Fitting an antibody to an acidic loop and its neighboring strands

An acidic loop is an awkward thing to bind. Its carboxylates are comfortable in water, and an antibody that covers them must offer hydrogen bonds or positive charge in return. This site, on a PRC-barrel domain protein from an unclassified Haladaptatus, set such a loop beside strands with nonpolar side chains. All structures and effects here came from computational prediction, and real binding may differ.

Target sequence: MQEVTFSDSDVGKRVVDSRGEEIGMVAAVREGVAYINPEPGVFDKLQAKLGWEDQDEETYPLRTGHVDRITDDEIHLGRL

Starting antibody Fv: VH: EVQLVQSGAEVKKPGASVKVSCKASGYNFTSSFIHWVRQAPGQGLEWMGRINANSGKTNYAQKFQGRVTMTRDTSISTAYMELSRLRSDDTAVYYCARNFIAYWGQGTLVTVSS VL: QSVLTQPPSVSEAPRQRVTISCSGSSSYIGSGAIHWYQQLPGKAPKLLIYYNYNRAAGVSDRFSGSKSGTSASLAISGLQSEDEADYYCAAYDFATKTWVFGGGTKLTVL

Predicted complex (target, then binder):
Amino acid sequence: MQEVTFSDSDVGKRVVDSRGEEIGMVAAVREGVAYINPEPGVFDKLQAKLGWEDQDEETYPLRTGHVDRITDDEIHLGRL
Amino acid sequence: EVQLVQSGAEVKKPGASVKVSCKASGYNFTSSFIHWVRQAPGQGLEWMGRINANSGKTNYAQKFQGRVTMTRDTSISTAYMELSRLRSDDTAVYYCARNFIAYWGQGTLVTVSS
Amino acid sequence: QSVLTQPPSVSEAPRQRVTISCSGSSSYIGSGAIHWYQQLPGKAPKLLIYYNYNRAAGVSDRFSGSKSGTSASLAISGLQSEDEADYYCAAYDFATKTWVFGGGTKLTVL
Repeated sequence: MQEVTFSDSDVGKRVVDSRGEEIGMVAAVREGVAYINPEPGVFDKLQAKLGWEDQDEETYPLRTGHVDRITDDEIHLGRL
Repeated sequence: EVQLVQSGAEVKKPGASVKVSCKASGYNFTSSFIHWVRQAPGQGLEWMGRINANSGKTNYAQKFQGRVTMTRDTSISTAYMELSRLRSDDTAVYYCARNFIAYWGQGTLVTVSS
Repeated sequence: QSVLTQPPSVSEAPRQRVTISCSGSSSYIGSGAIHWYQQLPGKAPKLLIYYNYNRAAGVSDRFSGSKSGTSASLAISGLQSEDEADYYCAAYDFATKTWVFGGGTKLTVL
């Protein structure tokens, strides 16, 4: 399996689920990890599936195991 | 349509407190943060803090820690910002905004004068 | 003192292109994103660009954003008199978990 590592060029990409519905935006990349600012309501719906805790953060780390592919404009997640 | 409607202008004396309200409509109030940003006359924008409308948890800019209190009432979709021990340099327009500071209220002028 | 530095003012003729810069110190600007706001005279700020280059709904494609390293730019092409406004950049500061605004840039269309 190819290791997924994010770079600063991924900041500002949309994150979409396997159906193309928006999860949030890549707000930052730190030490190769993408941090997502979720769309309103996404934390409440998907926190368990995405491994997110503490509802009071601005951003949440994206586990590489959820990533299907990265394009110029978007990060596509696999089935959650 | 998303709307944030703030309470009216206030005139206060130094040492008093002010509490500004921000009533939200057109979206699920508990799904977003509410931010408070102020702007002194002729000056730039200054972030004061935020509240998670769902949990009520707050995070304040260090400059306002100890003087600002942000609250909300989810039953009426309203956020509040209270600033205590007012001084003349607190004269400003105070704005609420939602999410990552995307939608803004109309602003509330607070004038602090002796 | 703002940790995001903008020129205090810029000016350019109608129908021309202008850029407004926003830079920060390396101790503040990590791998985060820049957002841009327009404030028309007497009005509340309005979001233009979020996360470096994404236009907010209803914003003309004359507005675009870019970022390189710890510097960002807002570009406005086809300048119109109604573009005269103050423009602010903003960022999330991951070290302090706070938001910061640049000092603002007054745009004049001459």

Numbering runs sequentially along each chain. Antibody residues are marked heavy or light, and unmarked residues belong to the target. Each variant was compared with the reference, the best design up to that point.

The first variant combined heavy S32T, heavy S55N and light Y53F. The serines had grazed P40 and hydrogen-bonded to D56, respectively, while the tyrosine bonded to the V11 backbone. The set was predicted to diminish binding. The threonine packed against P40, but both hydrogen bonds vanished, as did one from heavy N52 to D56. Those polar losses probably outweighed the packing.

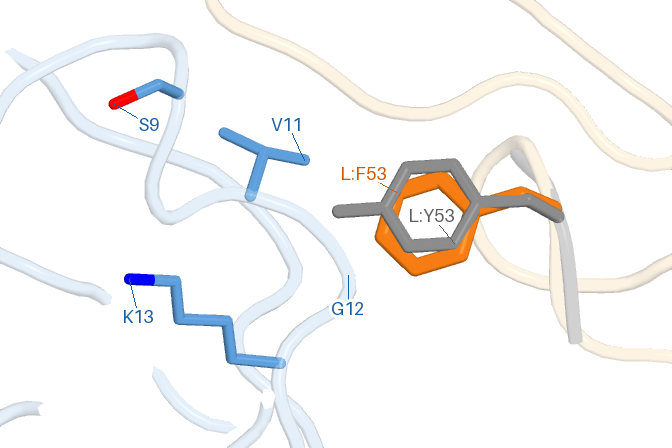
Light Y53F near V11 and G12, with the old side chain gray, the new one orange and target residues blue. The close-ups each come from a single predicted structure, whose polar contacts are dashed; the discussion ignores those that don't recur across predictions.

Heavy S31R replaced a CDR-H1 serine resting on P40. Predicted binding diminished. The arginine formed a salt bridge with D44, but heavy R50 lost its bond to the D56 backbone and light W99 left E58. Reaching a new charge seemingly disturbed the hold on the acidic loop.

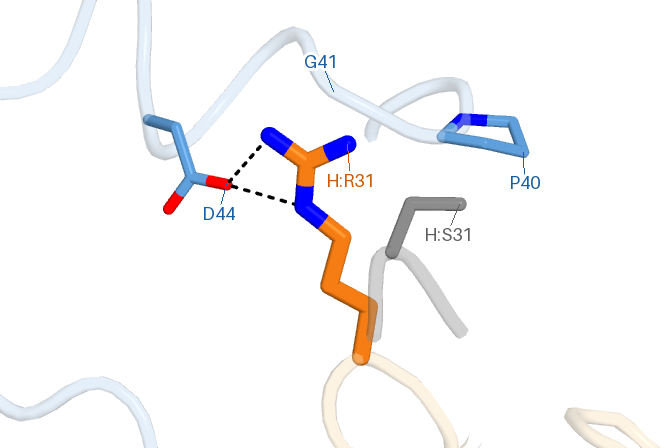
Heavy S31R with P40, G41 and D44.

Light S31I and light N52V changed a serine paired backbone to backbone with V29 and an asparagine brushing V11. Together they were predicted to diminish binding sharply. Neither new residue made steady contact, and heavy F33 came off E58, suggesting a cost that spread across the interface.

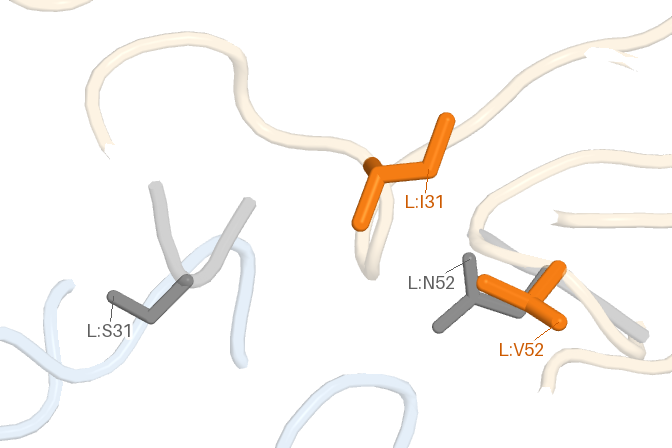
Light S31I and N52V, with the old binder laid onto the new pose and no target residue near enough to draw.

Light S31I returned with light Y51F and Y53K in CDR-L2. The first tyrosine had covered M25, A27 and N37, hydrogen-bonding to N37; the second had bonded to V11. This combination was predicted to boost binding and became the reference. Light F51 kept the packing without the hydroxyl, light K53 lay against G12, and light A33 gained a backbone bond with A27. That bond may have helped, though no swap could be credited individually.

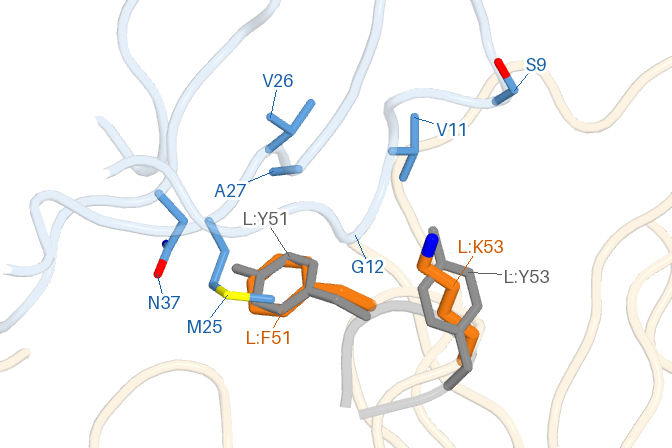
Light Y51F and Y53K with V11, G12, M25, A27 and N37.

Next came heavy S31R, heavy N52Q and light N52V. The serine sat on P40, the heavy asparagine bonded to D56 and the Q55 backbone, and the light one skimmed V11. The model predicted greatly diminished binding. The D44 salt bridge reappeared, but the glutamine made neither hydrogen bond, perhaps because its extra carbon misplaced the amide.

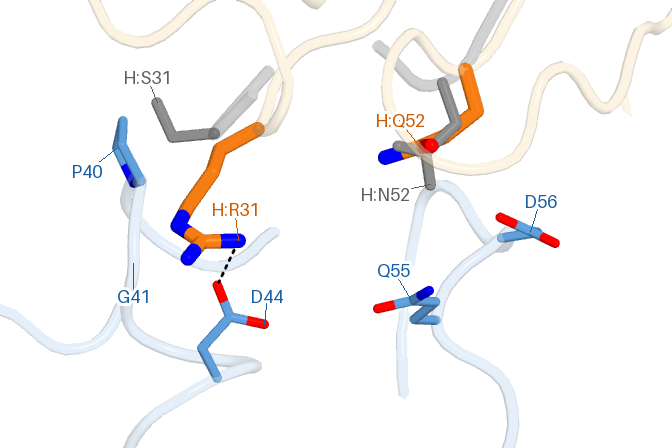
Heavy S31R and N52Q with P40, D44, Q55 and D56.

The same heavy swaps, S31R and N52Q, were then joined by light F94L, at a CDR-L3 ring touching A28, R30 and T59. Binding was again predicted to diminish steeply. The leucine met R30 and Y35, while the glutamine merely leaned on D56. Its missing hydrogen bonds were a plausible cause.

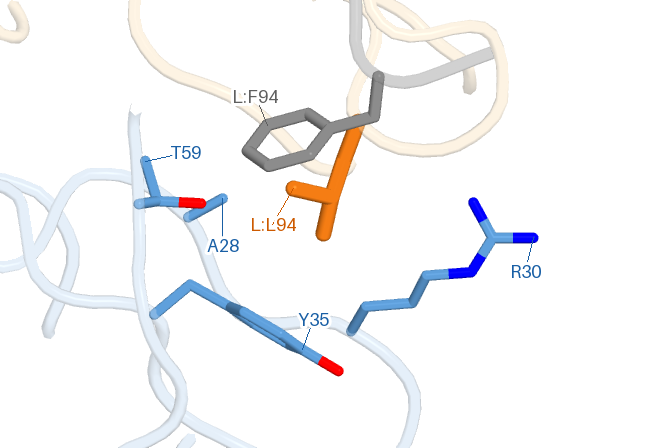
Light F94L with A28, R30, Y35 and T59.

Light G32L put a branched side chain on a CDR-L1 glycine that just reached A27. This was predicted to diminish binding severely, and the complex could not be placed with confidence. Leucine was probably too bulky so close to the strand.

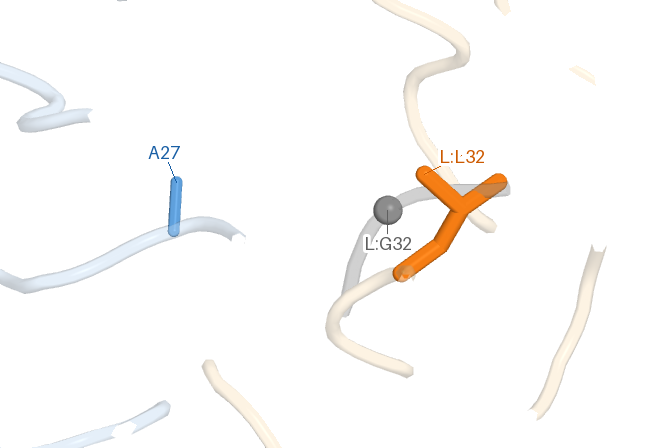
Light G32L beside A27.

Heavy S31R and N52Q were also tried by themselves, changing the contacts with P40, Q55 and D56. Predicted binding diminished greatly. Arginine reached D44, while glutamine only grazed the loop. The pair thus carried a large penalty without any accompanying light swap.

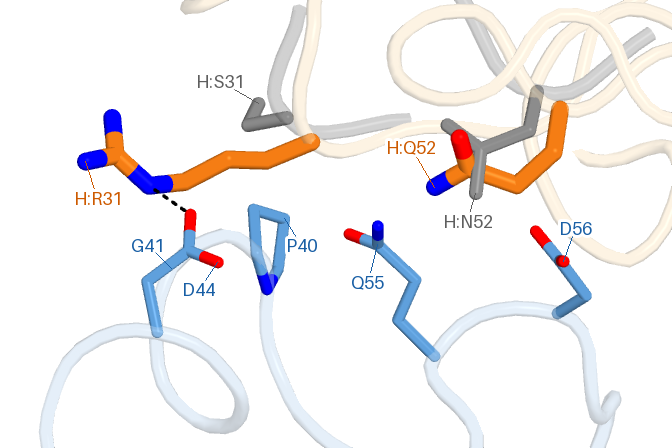
Heavy S31R and N52Q with P40, D44, Q55 and D56.

Heavy F33I replaced the CDR-H1 ring lying across D56, E57 and E58. The prediction was for much diminished binding. Isoleucine found no lasting contact, and the bond between light A33 and A27 disappeared too. A shorter, branched side chain apparently could not replace that flat platform.

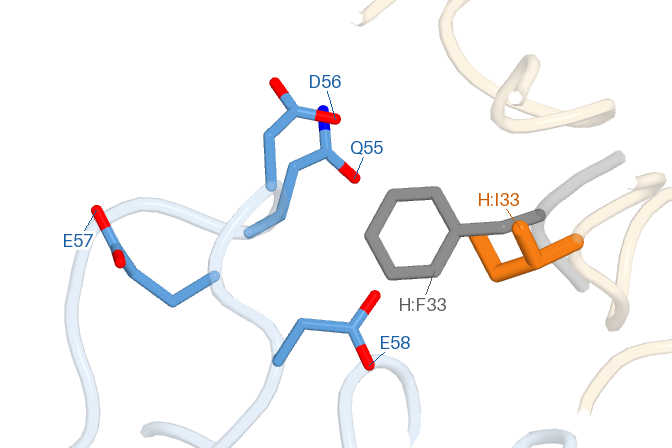
Heavy F33I with D56, E57 and E58.

Heavy H35Y, light Y92H and light F94Y altered a histidine near E58, a tyrosine against E58, and the ring over A28, R30 and T59. The trio was predicted to diminish binding drastically. With no reliable pose, contacts could not explain the result.

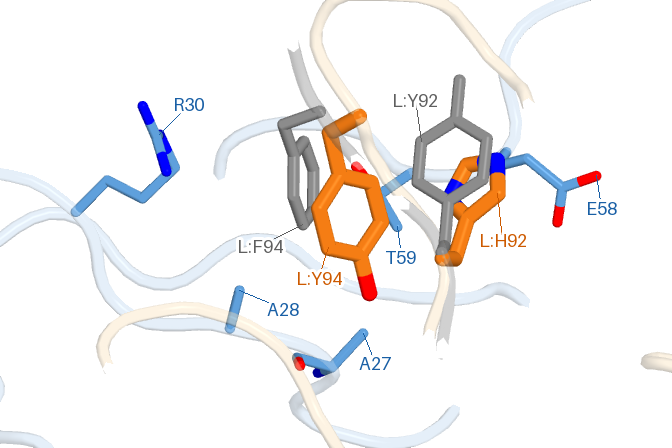
Light F94Y and Y92H laid onto the earlier design's pose, with A28, R30, E58 and T59.

Heavy S31R, at the P40 contact, was paired with light W99T, at a tryptophan that covered and hydrogen-bonded to E58. Modelled binding diminished substantially. Arginine reached F43 and D44, but threonine made no steady contact and light Y92 also left E58. A new bond from heavy H35 to E58 seemed poor compensation for losing that aromatic enclosure.

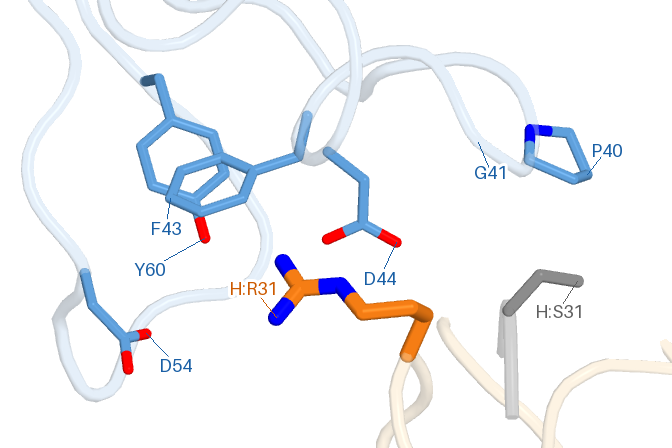
Heavy S31R with P40, F43 and D44.

Light Y92M exchanged the tyrosine against E58 for a flexible chain. It was predicted to diminish binding by a wide margin. Methionine still packed on E58, so the contacts left this unexplained. The rigid ring may have supported the surrounding loops.

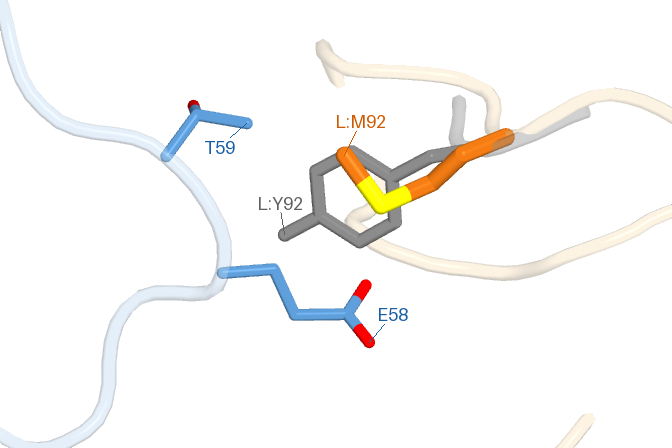
Light Y92M with E58 and T59.

Heavy N52Q and light G32A changed the asparagine bonded to Q55 and D56 and the glycine near A27. The pair was predicted to diminish binding. Alanine made no consistent contact, and glutamine touched Q55 without either hydrogen bond, again suggesting that amide placement mattered.

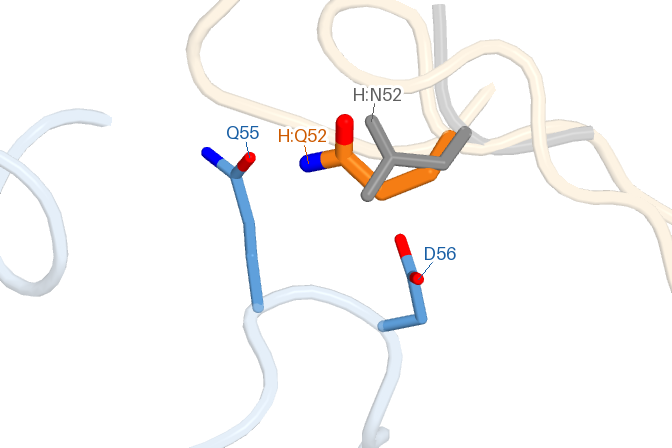
Heavy N52Q with Q55 and D56.

Heavy F33Y added a hydroxyl to the ring spanning D56, E57 and E58. Binding was predicted to diminish markedly. Tyrosine bonded to the D56 and E57 backbone, but the ring's packing was lost, along with heavy N52's bond to Q55. As with isoleucine, losing the flat contact was the likely cost.

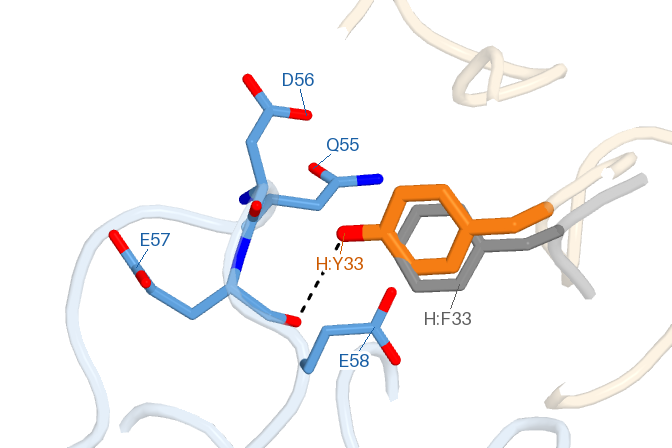
Heavy F33Y with Q55, D56, E57 and E58.

Light G32A and N52V came together at positions that had only brushed A27 and V11. They were predicted to boost binding, and both entered the reference. Alanine lightly touched V11, A27 and A28, valine stayed near V11, and light A33 now packed on A27. Small nonpolar additions seemed to suit this patch, although each had appeared in losing combinations and neither was tested alone.

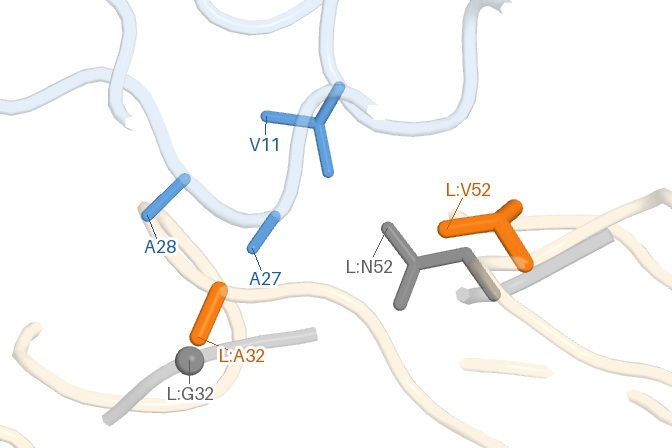
Light G32A and N52V with V11, A27 and A28.

Light F94L was then tried alone, replacing the ring on A28, R30 and T59. Predicted binding got a boost, and the swap was kept. Leucine settled against Y35 and T59, light Y28 packed on and hydrogen-bonded to R30, and light V52 closed onto V11. Removing the ring may have freed R30 for its new partner.

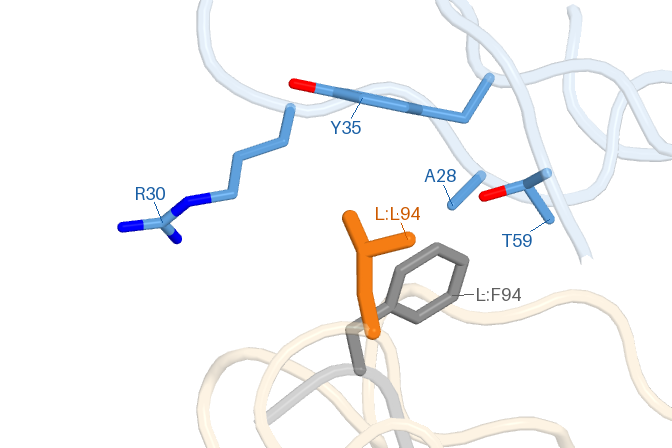
Light F94L with A28, R30, Y35 and T59.

Light F51W enlarged the ring covering M25, A27 and N37. This was predicted to diminish binding considerably. Tryptophan touched the same residues, but the pose shifted, breaking contacts of light Y28 with R30, light V52 with G12 and light K53 with D72. The larger ring probably pushed its neighbors out of place.

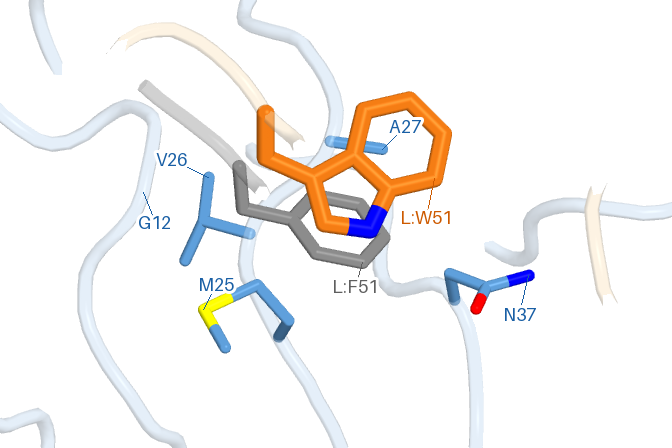
Light F51W with G12, M25, A27 and N37.

The best design therefore carried light S31I, G32A, Y51F, N52V, Y53K and F94L, with the heavy chain unchanged. It was predicted to bind far better than the start, with a confidently modelled interface.

Final sequence: VH: EVQLVQSGAEVKKPGASVKVSCKASGYNFTSSFIHWVRQAPGQGLEWMGRINANSGKTNYAQKFQGRVTMTRDTSISTAYMELSRLRSDDTAVYYCARNFIAYWGQGTLVTVSS VL: QSVLTQPPSVSEAPRQRVTISCSGSSSYIGIAAIHWYQQLPGKAPKLLIYFVKNRAAGVSDRFSGSKSGTSASLAISGLQSEDEADYYCAAYDLATKTWVFGGGTKLTVL

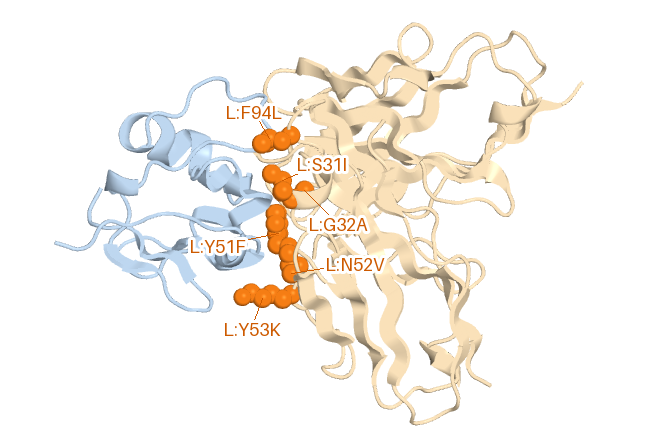
The final complex, with the target pale blue, the binder pale orange and changed side chains as orange spheres.

At the acidic loop, the predictions favored phenylalanine at heavy 33, a short amide at heavy 52, and light Y92 and W99 around E58. Heavy S55 bonded to D56, while heavy R50 and light K97 supplied salt bridges to E58 and E57.

Along the strands, they favored modest nonpolar side chains: alanine at light 32, phenylalanine at light 51, valine at light 52 and leucine at light 94. In the final model, light Y28 and I31 met R30, light A33 paired with the A27 backbone, and light K53 formed a salt bridge with D73, though these contributions were not isolated.

The predictions argued against bulk at light 32, tryptophan at light 51, reaching for D44 with arginine at heavy 31, and trading the loop's existing hydrogen bonds or aromatic packing for new contacts.